The target is a VOC domain-containing protein from Bacilli.

Target sequence: MKTPIVNRMNTIFVHVADLEKSAGWYCKLLGQKVTEPVENPVYNVKMNGATGLTLDAGPYGERERPQAGLYPLFNLHTEDIQEAYSWMESEDFAVDPEITRFDDFSFFNVKDPDGHIIMICTG

Starting nanobody, numbered sequentially along the chain: QLQLVESGGGLVQAGGSMRLSCAASGSIRGLTMGWHRQAPGKQRELVAAINDVATEYDDSVKGRFTISRDNTKNTVYLQMNSLKVEDTAVYYCARDIRFRGRDGYWGQGTQVTVSS

In silico complex, binder last:
């Protein structure tokens, strides 16, 4: 069966209350400098793969605190889960109390400034 | 491995109340914890879930059940009010993991029996 939809995710959108704060947080997480100016409604985080990441505070910014869910929005890859965990803990990221390990992959979650859950994983 | 132990189950009359507790062997700060139940001959179902900022409830228990947590005691609670015979089940505490089909960590369960 063929559809006109290409099997590729273009952009993940994350709703944030404070664009400047969130841009700083995601850039720190990903080892990049914040590109100025940071102005509503959005900030496009540089990503190396085909899928982009856009932070969206809307035209007025801080209108309402986004409602964080109970489960991860998306995940990011690491080659070394222990190194990632130790670094993020030392930088005061809000990470899980420990790494969750399975035979074929490991992960931990981190919360962004709005409480959104992002998974850091191998595999 | 996070270990979970449920307590507080037993026999209660319909219309009554009961509080379940789930003690964790380690920190639950930041984790998504849940209560699930399995009635005889039924599939296990989610009752309620909680993390540090949000809660969710199955429609069948909204307004009657309240999930809560105490991170300093590494304990999750389920306050069950206005109990119905249909609430009879084994109740399981879990750390929910919803990734690549992995089950979370589960307790052994505690029986709740609601008599008419």
């Amino acid at each position: 069966m063929k559809t006109p939809i290409v099997n590729r995710m273009n952009t993940i959108f994350v709703h944030v209350a404070d664009l400047e704060k969130s841009a700083g947080w995601y850039c720190k997480l990903l080892g990049q400098k914040v590109t100025e100016p940071v102005e509503n409604p959005v900030y496009n985080v540089k990503m190396n793969g085909a899928t982009g990441l856009t932070l969206d505070a809307g035209p007025y910014g801080e209108r309402e605190r986004p409602q964080a869910g109970l489960y991860p929005l998306f995940n990011l890859h690491t080659e070394d889960i222990q190194e990632a965990y130790s670094w993020m803990e030392s930088e005061d990221f809000a990470v899980d109390p420990e790494i969750t390990r399975f035979d074929d992959f490991s992960f931990f979650n981190v919360k962004d400034p709005d409480g959104h859950i992002i998974m850091i994983c191998t595999g | 491995q996070l270990q979970l132990v449920e307590s507080g189950g037993g026999l209660v009359q319909a219309g009554g109340s009961m509080r379940l507790s789930c003690a964790a062997s380690g920190s639950i700060r930041g984790l998504t914890m849940g209560w699930h139940r399995q009635a005889p001959g039924k599939q296990r179902e989610l009752v309620a879930a909680i993390n540090d900022v949000a809660t969710e409830y199955d429609d069948s228990v909204k307004g009657r059940f309240t999930i809560s947590r105490d991170n300093t005691k590494n304990t999750v609670y389920l306050q069950m009010n206005s109990l119905k015979v249909e609430d009879t089940a084994v109740y399981y505490c879990a750390r929910d993991i919803r990734f690549r089909g992995r089950d979370g960590y589960w307790g052994q369960g505690t029986q709740v029996t609601v008599s008419s």

All effects on binding described here are estimated from computed structures, and none has been tested at the bench.

With A54→L installed in CDR2, the first mutant is predicted to bind about as well as the starting nanobody. The original alanine rests against the target's L70, and leucine extends that contact to A68 and G69. Meanwhile, the binder's N51 loses its hydrogen bond to the backbone of G69, so the gain and the loss may cancel. The starting design remains the reference, the best design so far, on which each new mutant is built.

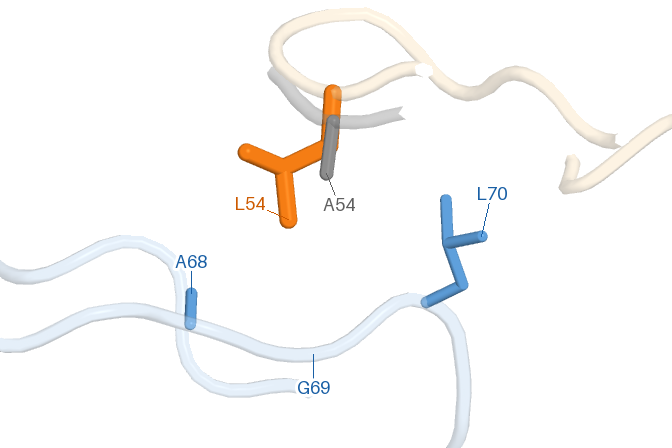
A54→L beside target residues A68, G69 and L70, with the old side chain in gray, the new one in orange and the target's residues in blue. Throughout, dashed lines are the polar contacts of just the one model drawn; some don't hold up in repeat predictions, and the text doesn't count them.

Grafting V53→E and A54→V onto the reference improves its predicted grip on the target. The binder's V53 only grazes the target's A68, whereas glutamate forms a salt bridge with the target's R65. Next door, valine keeps alanine's contact with L70 and adds A68, putting more nonpolar surface against this target loop. Either edit could be responsible, and this mutant alone cannot separate them. Both carry forward into the new reference.

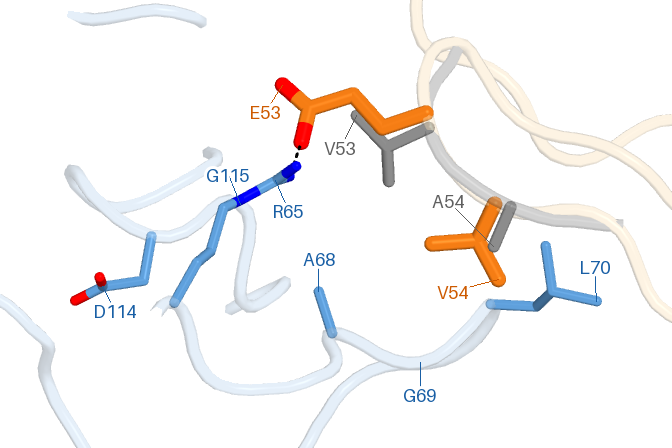
V53→E and A54→V, with target residues including R65, A68, G69 and L70.

T32→V, in CDR1, yields a binder that is expected to hold the target less firmly than the reference does. Threonine hydrogen-bonds to the backbone of the target's L70 and lies against both L70 and Y71. Valine has nearly the same shape but carries a methyl in place of the hydroxyl, and it retains only the Y71 contact. The hydroxyl probably helps pin the loop against the binder, and T32 stays.

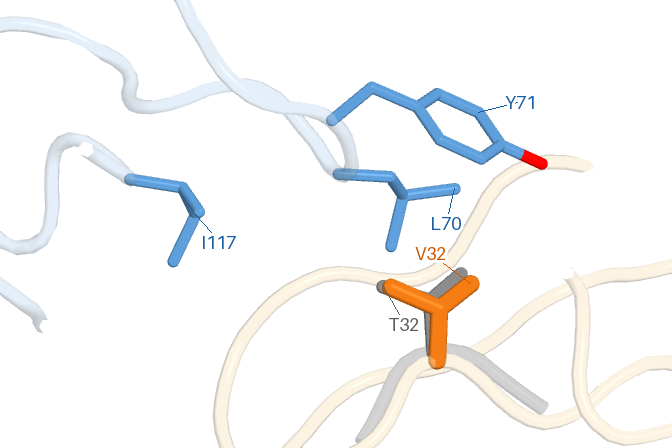
T32→V near the target's L70, Y71 and I117.

The thing to know about R95→T is that it greatly weakens the modeled interaction. From the base of CDR3, arginine reaches out to hydrogen-bond with the target's T100. Threonine is also polar, but it appears too short to cross the gap and finds no lasting partner on the target. A new contact between the binder's D96 and the target's Y71 does not make up the difference, so the edit is dropped.

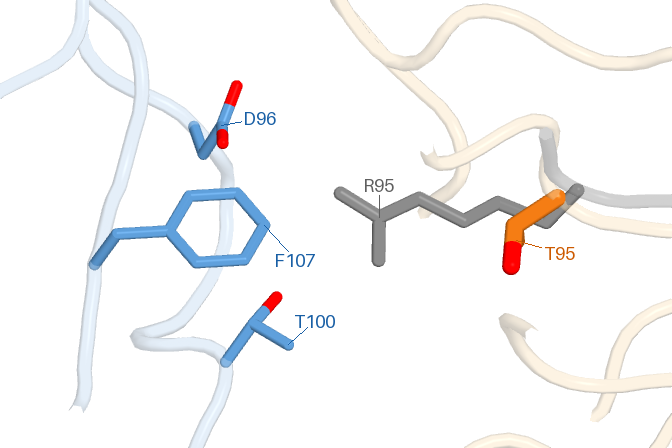
R95→T with the target's D96, T100 and F107.

With R95→N and R102→L installed in CDR3, the nanobody is predicted to be a far poorer binder. Asparagine at 95 loses the hydrogen bond to the target's T100, as threonine does. Leucine at 102 still leans on the target's F102 and F105 but has no charge to sustain the salt bridge with D104. The previous mutant suggests that losing R95 could be enough to explain the drop, leaving the cost of the leucine unknown. Neither edit is kept.

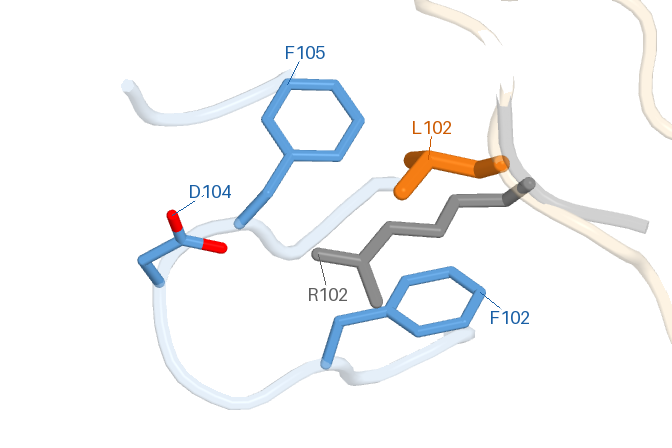
R102→L among the target's F102, D104 and F105.

Adding R29→Y and I97→V to the reference loosens its computed grip. In CDR1, position 29 only brushes the target's P97, whether it holds arginine or tyrosine. In CDR3, valine keeps isoleucine's contact with the target's F107 and picks up F102, while the binder's Y105 settles against the target's T100. These added contacts do not explain the decline, and the blame cannot be assigned to one edit. Both are discarded.

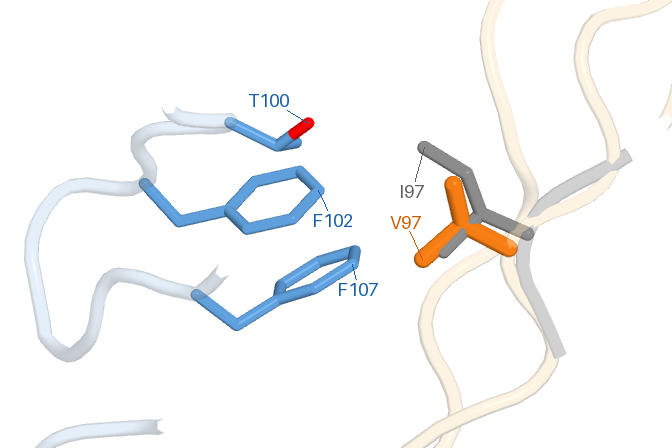
I97→V beside the target's T100, F102 and F107.

I97→L on its own yields a binder predicted to grip less firmly than the reference. Isoleucine sits against the ring of F107, on a strand of the target, while leucine only skims F107 and F102. The two side chains have the same size and similar hydrophobicity but branch at different carbons. This aromatic patch therefore seems sensitive to shape, and the reference keeps I97.

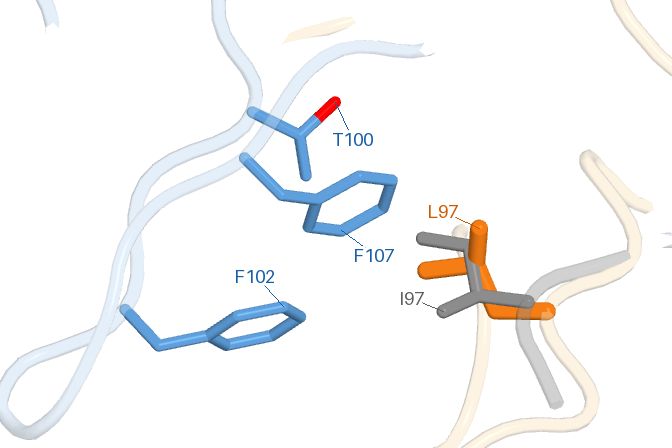
I97→L with target residues T100, F102 and F107.

The main point about V54→M is that it weakens the predicted interaction. Valine nestles against the target's A68 and L70, whereas methionine touches G69 and L70 and lets go of A68. A long, flexible chain may fit this loop less neatly than a compact, branched one, and it generally gives up more freedom on binding. Valine is retained.

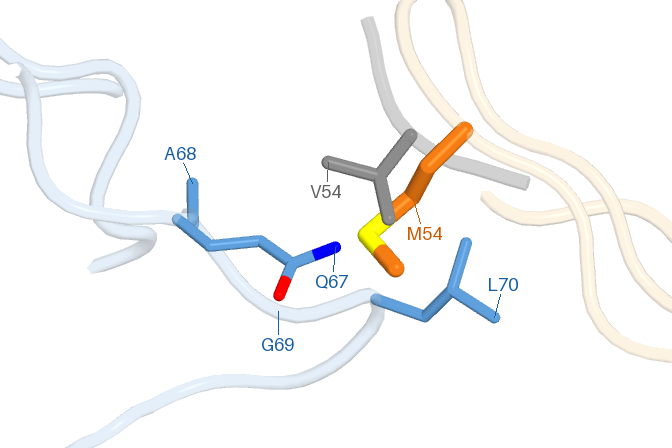
V54→M along the target's Q67, A68, G69 and L70.

With G30→P in CDR1, the mutant is expected to be an inferior binder. Glycine makes a backbone hydrogen bond to the target's K111. Proline trades that bond for contact with the target's D96 and P97, and the binder's neighboring L31 loses its hold on P97. Proline's ring restricts the backbone, so it plausibly disturbs a loop shape that glycine adopts easily. The edit is set aside.

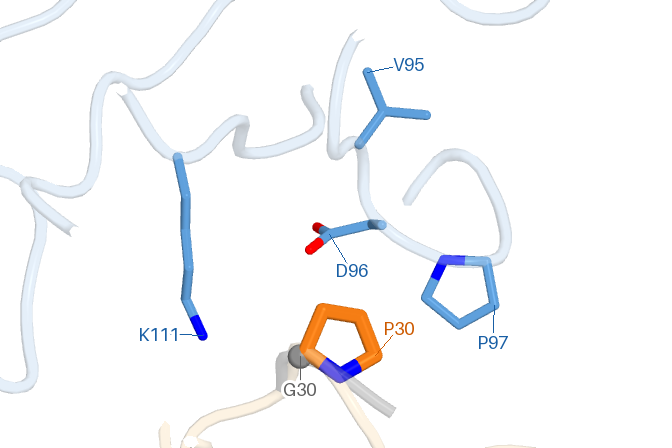
G30→P near the target's V95, D96, P97 and K111.

Putting V54→A into the reference loosens its modeled hold on the target. This restores the original alanine while leaving E53 in place, so it isolates what valine contributes. Alanine makes only glancing contact with the target's A68 and L70, and the binder's T32 no longer rests against L70 either. Valine's extra methyl groups evidently matter in this background, and V54 stays.

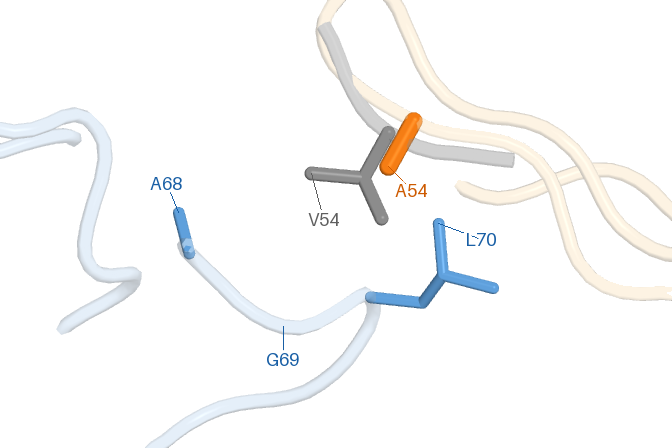
V54→A beside the target's A68, G69 and L70.

L31→F together with F99→N yields a binder predicted to grip far less firmly. In the reference, L31 in CDR1 lies against the target's D96 and P97, and F99 in CDR3 covers the target's F105 and M119. The mutant cannot be placed reliably on the target, so its new contacts are unknown. A bulky ring at 31 could crowd the loop, and a small polar residue at 99 could leave a hydrophobic patch uncovered, but these effects cannot be separated. Neither edit carries forward.

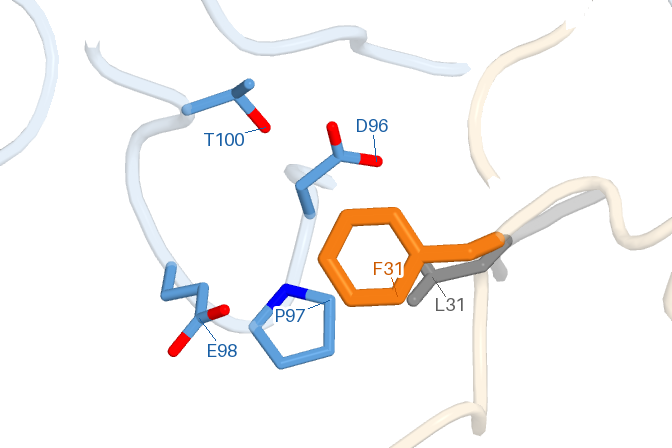
L31→F with the target's D96, P97, E98 and T100.

The thing to know about R102→Y is that it leaves the predicted interaction about where it was. Like arginine, tyrosine lies against the target's F102 and F105, and it replaces the salt bridge to D104 with a hydrogen bond. The binder's R100 does lose contact with F105. Position 102 apparently can do without a positive charge when it offers a broad surface and a polar tip. With no clear gain, the reference keeps arginine.

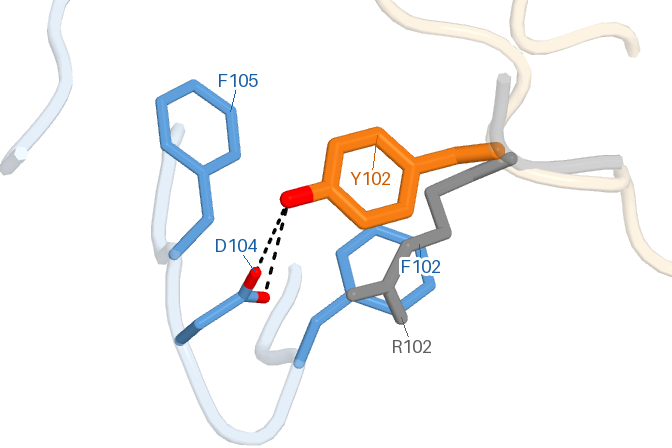
R102→Y among target residues F102, D104 and F105.

With D52→Y installed in CDR2, the mutant is computed to be a roughly equivalent binder. Aspartate hardly reaches the target's K111 in this reference, while tyrosine settles against it. An aromatic ring can lie comfortably along lysine's hydrocarbon stem, but that benefit may be offset by removing a negative charge near its positive tip. The reference is unchanged.

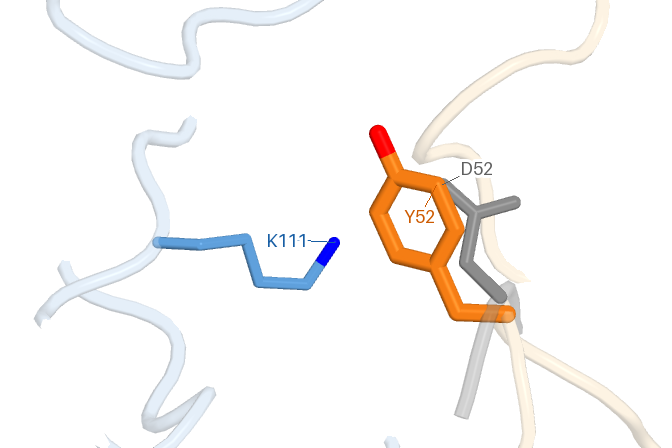
D52→Y next to the target's K111.

Grafting V54→G onto the reference loosens its predicted grip. Without a side chain, position 54 loses the target's A68 and keeps only a faint contact with L70. The binder's T32 again stops resting against L70. This echoes the alanine mutant and suggests that valine both fills space against the target loop and helps seat that loop against CDR1. Glycine is not adopted.

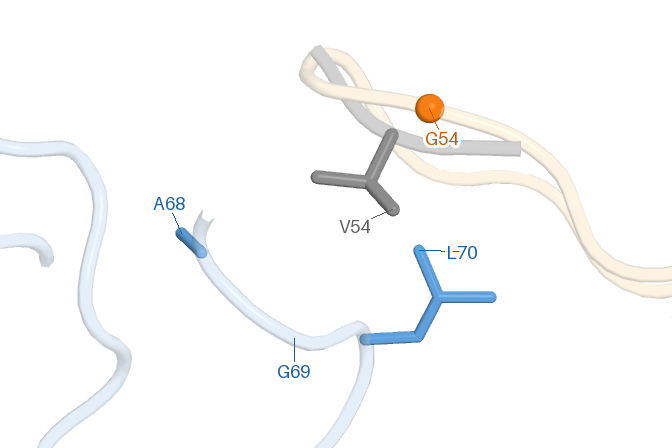
V54→G with target residues A68, G69 and L70.

L31→V combined with Y105→R yields a binder expected to hold on about as firmly as the reference. Valine keeps leucine's contact with the target's P97 but no longer reaches the target's D96. At the end of CDR3, the binder's Y105 only grazes the target's T100, and arginine there makes no consistent contact. The binder's own D96 gains contact with the target's Y71. Both edits seem tolerated, though opposing effects could be hidden in the pair, and neither is kept.

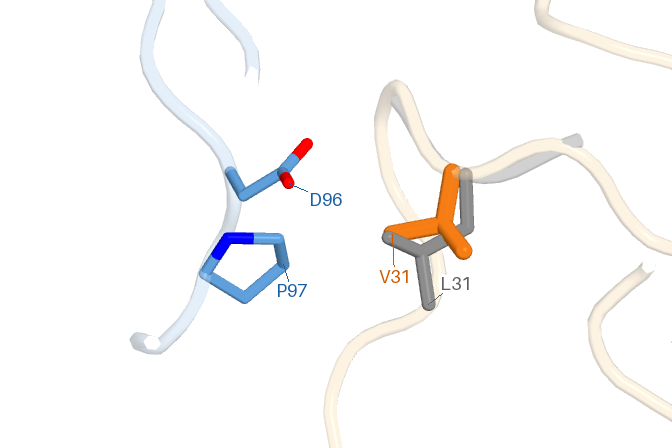
L31→V beside the target's D96 and P97.

The main point about R98→I is that it leaves the modeled binding essentially unchanged. This CDR3 arginine both hydrogen-bonds to the target's Y71 and lies against it, while isoleucine has no stable contact with the target. The contacts alone do not explain why so little changes. Perhaps arginine's interactions only just repay the cost of ordering its long chain and stripping away water. R98 remains in the reference.

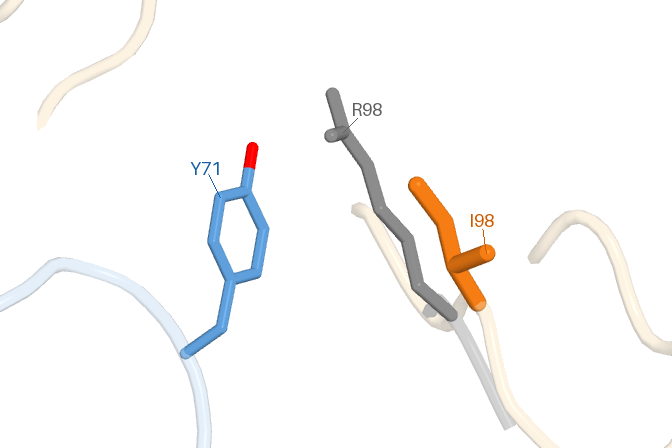
R98→I near the target's Y71.

With S27→M installed in CDR1, the nanobody is predicted to be a superior binder. Both serine and methionine touch the target's P97, so the partner is the same and any difference may lie in the quality of the contact. Proline presents a nonpolar ring, which a larger hydrophobic side chain could cover better than a small polar one. This mutant becomes the reference.

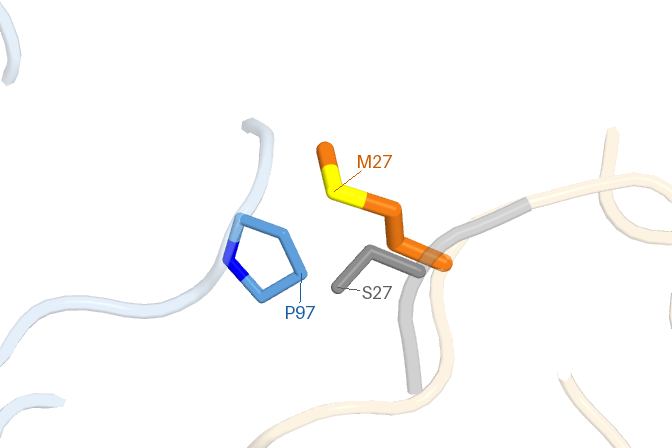
S27→M beside the target's P97.

Adding L31→Y to this reference sharply loosens its computed grip. Tyrosine still touches the target's D96 and P97, but hydrogen bonds disappear elsewhere: the binder's N51 loses its bond to the target's K111, and the binder's D96 loses its bond to the target's Y71. N51 rests against the target's L70 instead. The larger ring may shift how the whole nanobody sits, which would fit the poor showing of the pair containing F31 and the tolerance of the pair containing V31. Leucine stays.

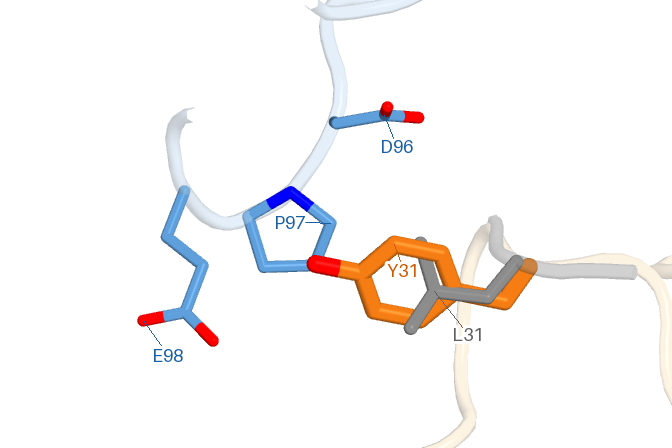
L31→Y with the target's D96, P97 and E98.

D96→I, in the binder's CDR3, yields a mutant predicted to grip the target more firmly than the reference. Aspartate hydrogen-bonds to the target's Y71, whereas isoleucine merely brushes it, and the binder's T32 loses its Y71 contact too. The contacts therefore do not account for the gain. Isoleucine might avoid the cost of partly burying a charge, or favor a useful CDR3 shape. The edit is carried forward.

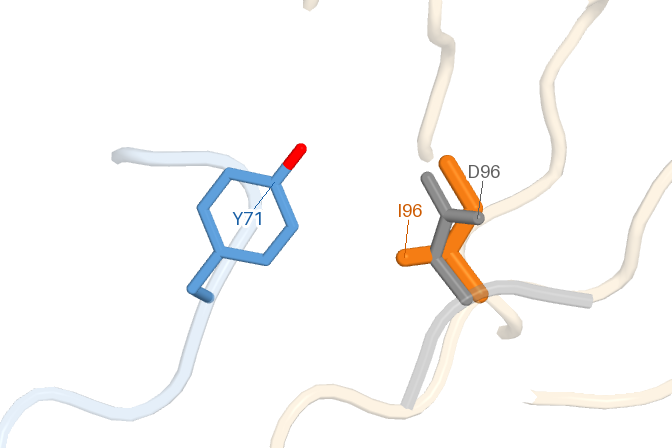
The binder's D96→I next to the target's Y71.

The best design overall combines S27→M, V53→E, A54→V and D96→I. It is predicted to bind far better than the starting nanobody, and its interface is modeled with confidence.

Final sequence: QLQLVESGGGLVQAGGSMRLSCAASGMIRGLTMGWHRQAPGKQRELVAAINDEVTEYDDSVKGRFTISRDNTKNTVYLQMNSLKVEDTAVYYCARIIRFRGRDGYWGQGTQVTVSS

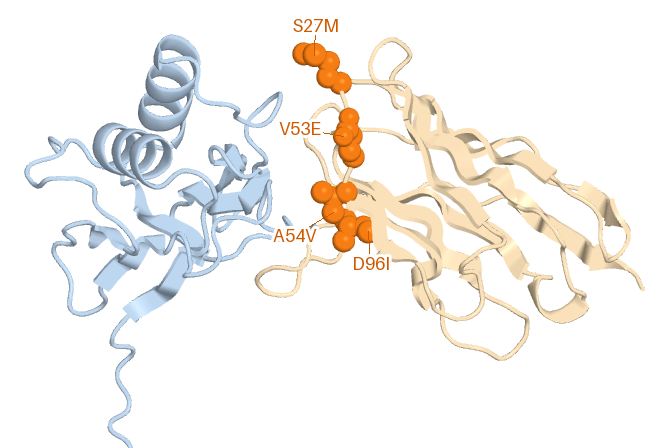
The whole final complex, with the target in pale blue, the binder in pale orange and the side chains that differ from the start as orange spheres.

The predictions favor a binder that combines closely fitted hydrophobic side chains with a few polar anchors. Against the target's A68 and L70, binder position 54 does best with valine, while glycine and alanine seem too small and methionine too long. Around the target's P97, the preference is for methionine at 27 and a modest aliphatic residue such as leucine at 31. In CDR3, isoleucine at 97 suits the target's F107, and isoleucine is favored over aspartate at 96. The binder's F99 covers the target's F105 and M119, though it is never edited alone. The value of E53 is also unresolved, as its salt bridge is not among the final contacts.

The polar anchors worth preserving are the binder's R95 to the target's T100, T32 to the backbone of the target's L70, and the G30 backbone to the target's K111. Binder position 102 can use arginine or tyrosine to meet the target's F102, F105 and D104, and positions 52 and 98 also show some latitude. The predictions argue against proline at 30, removing the hydroxyl at 32 and moving the branch at 97, and most strongly against a short side chain at 95 or a bulky aromatic ring at 31.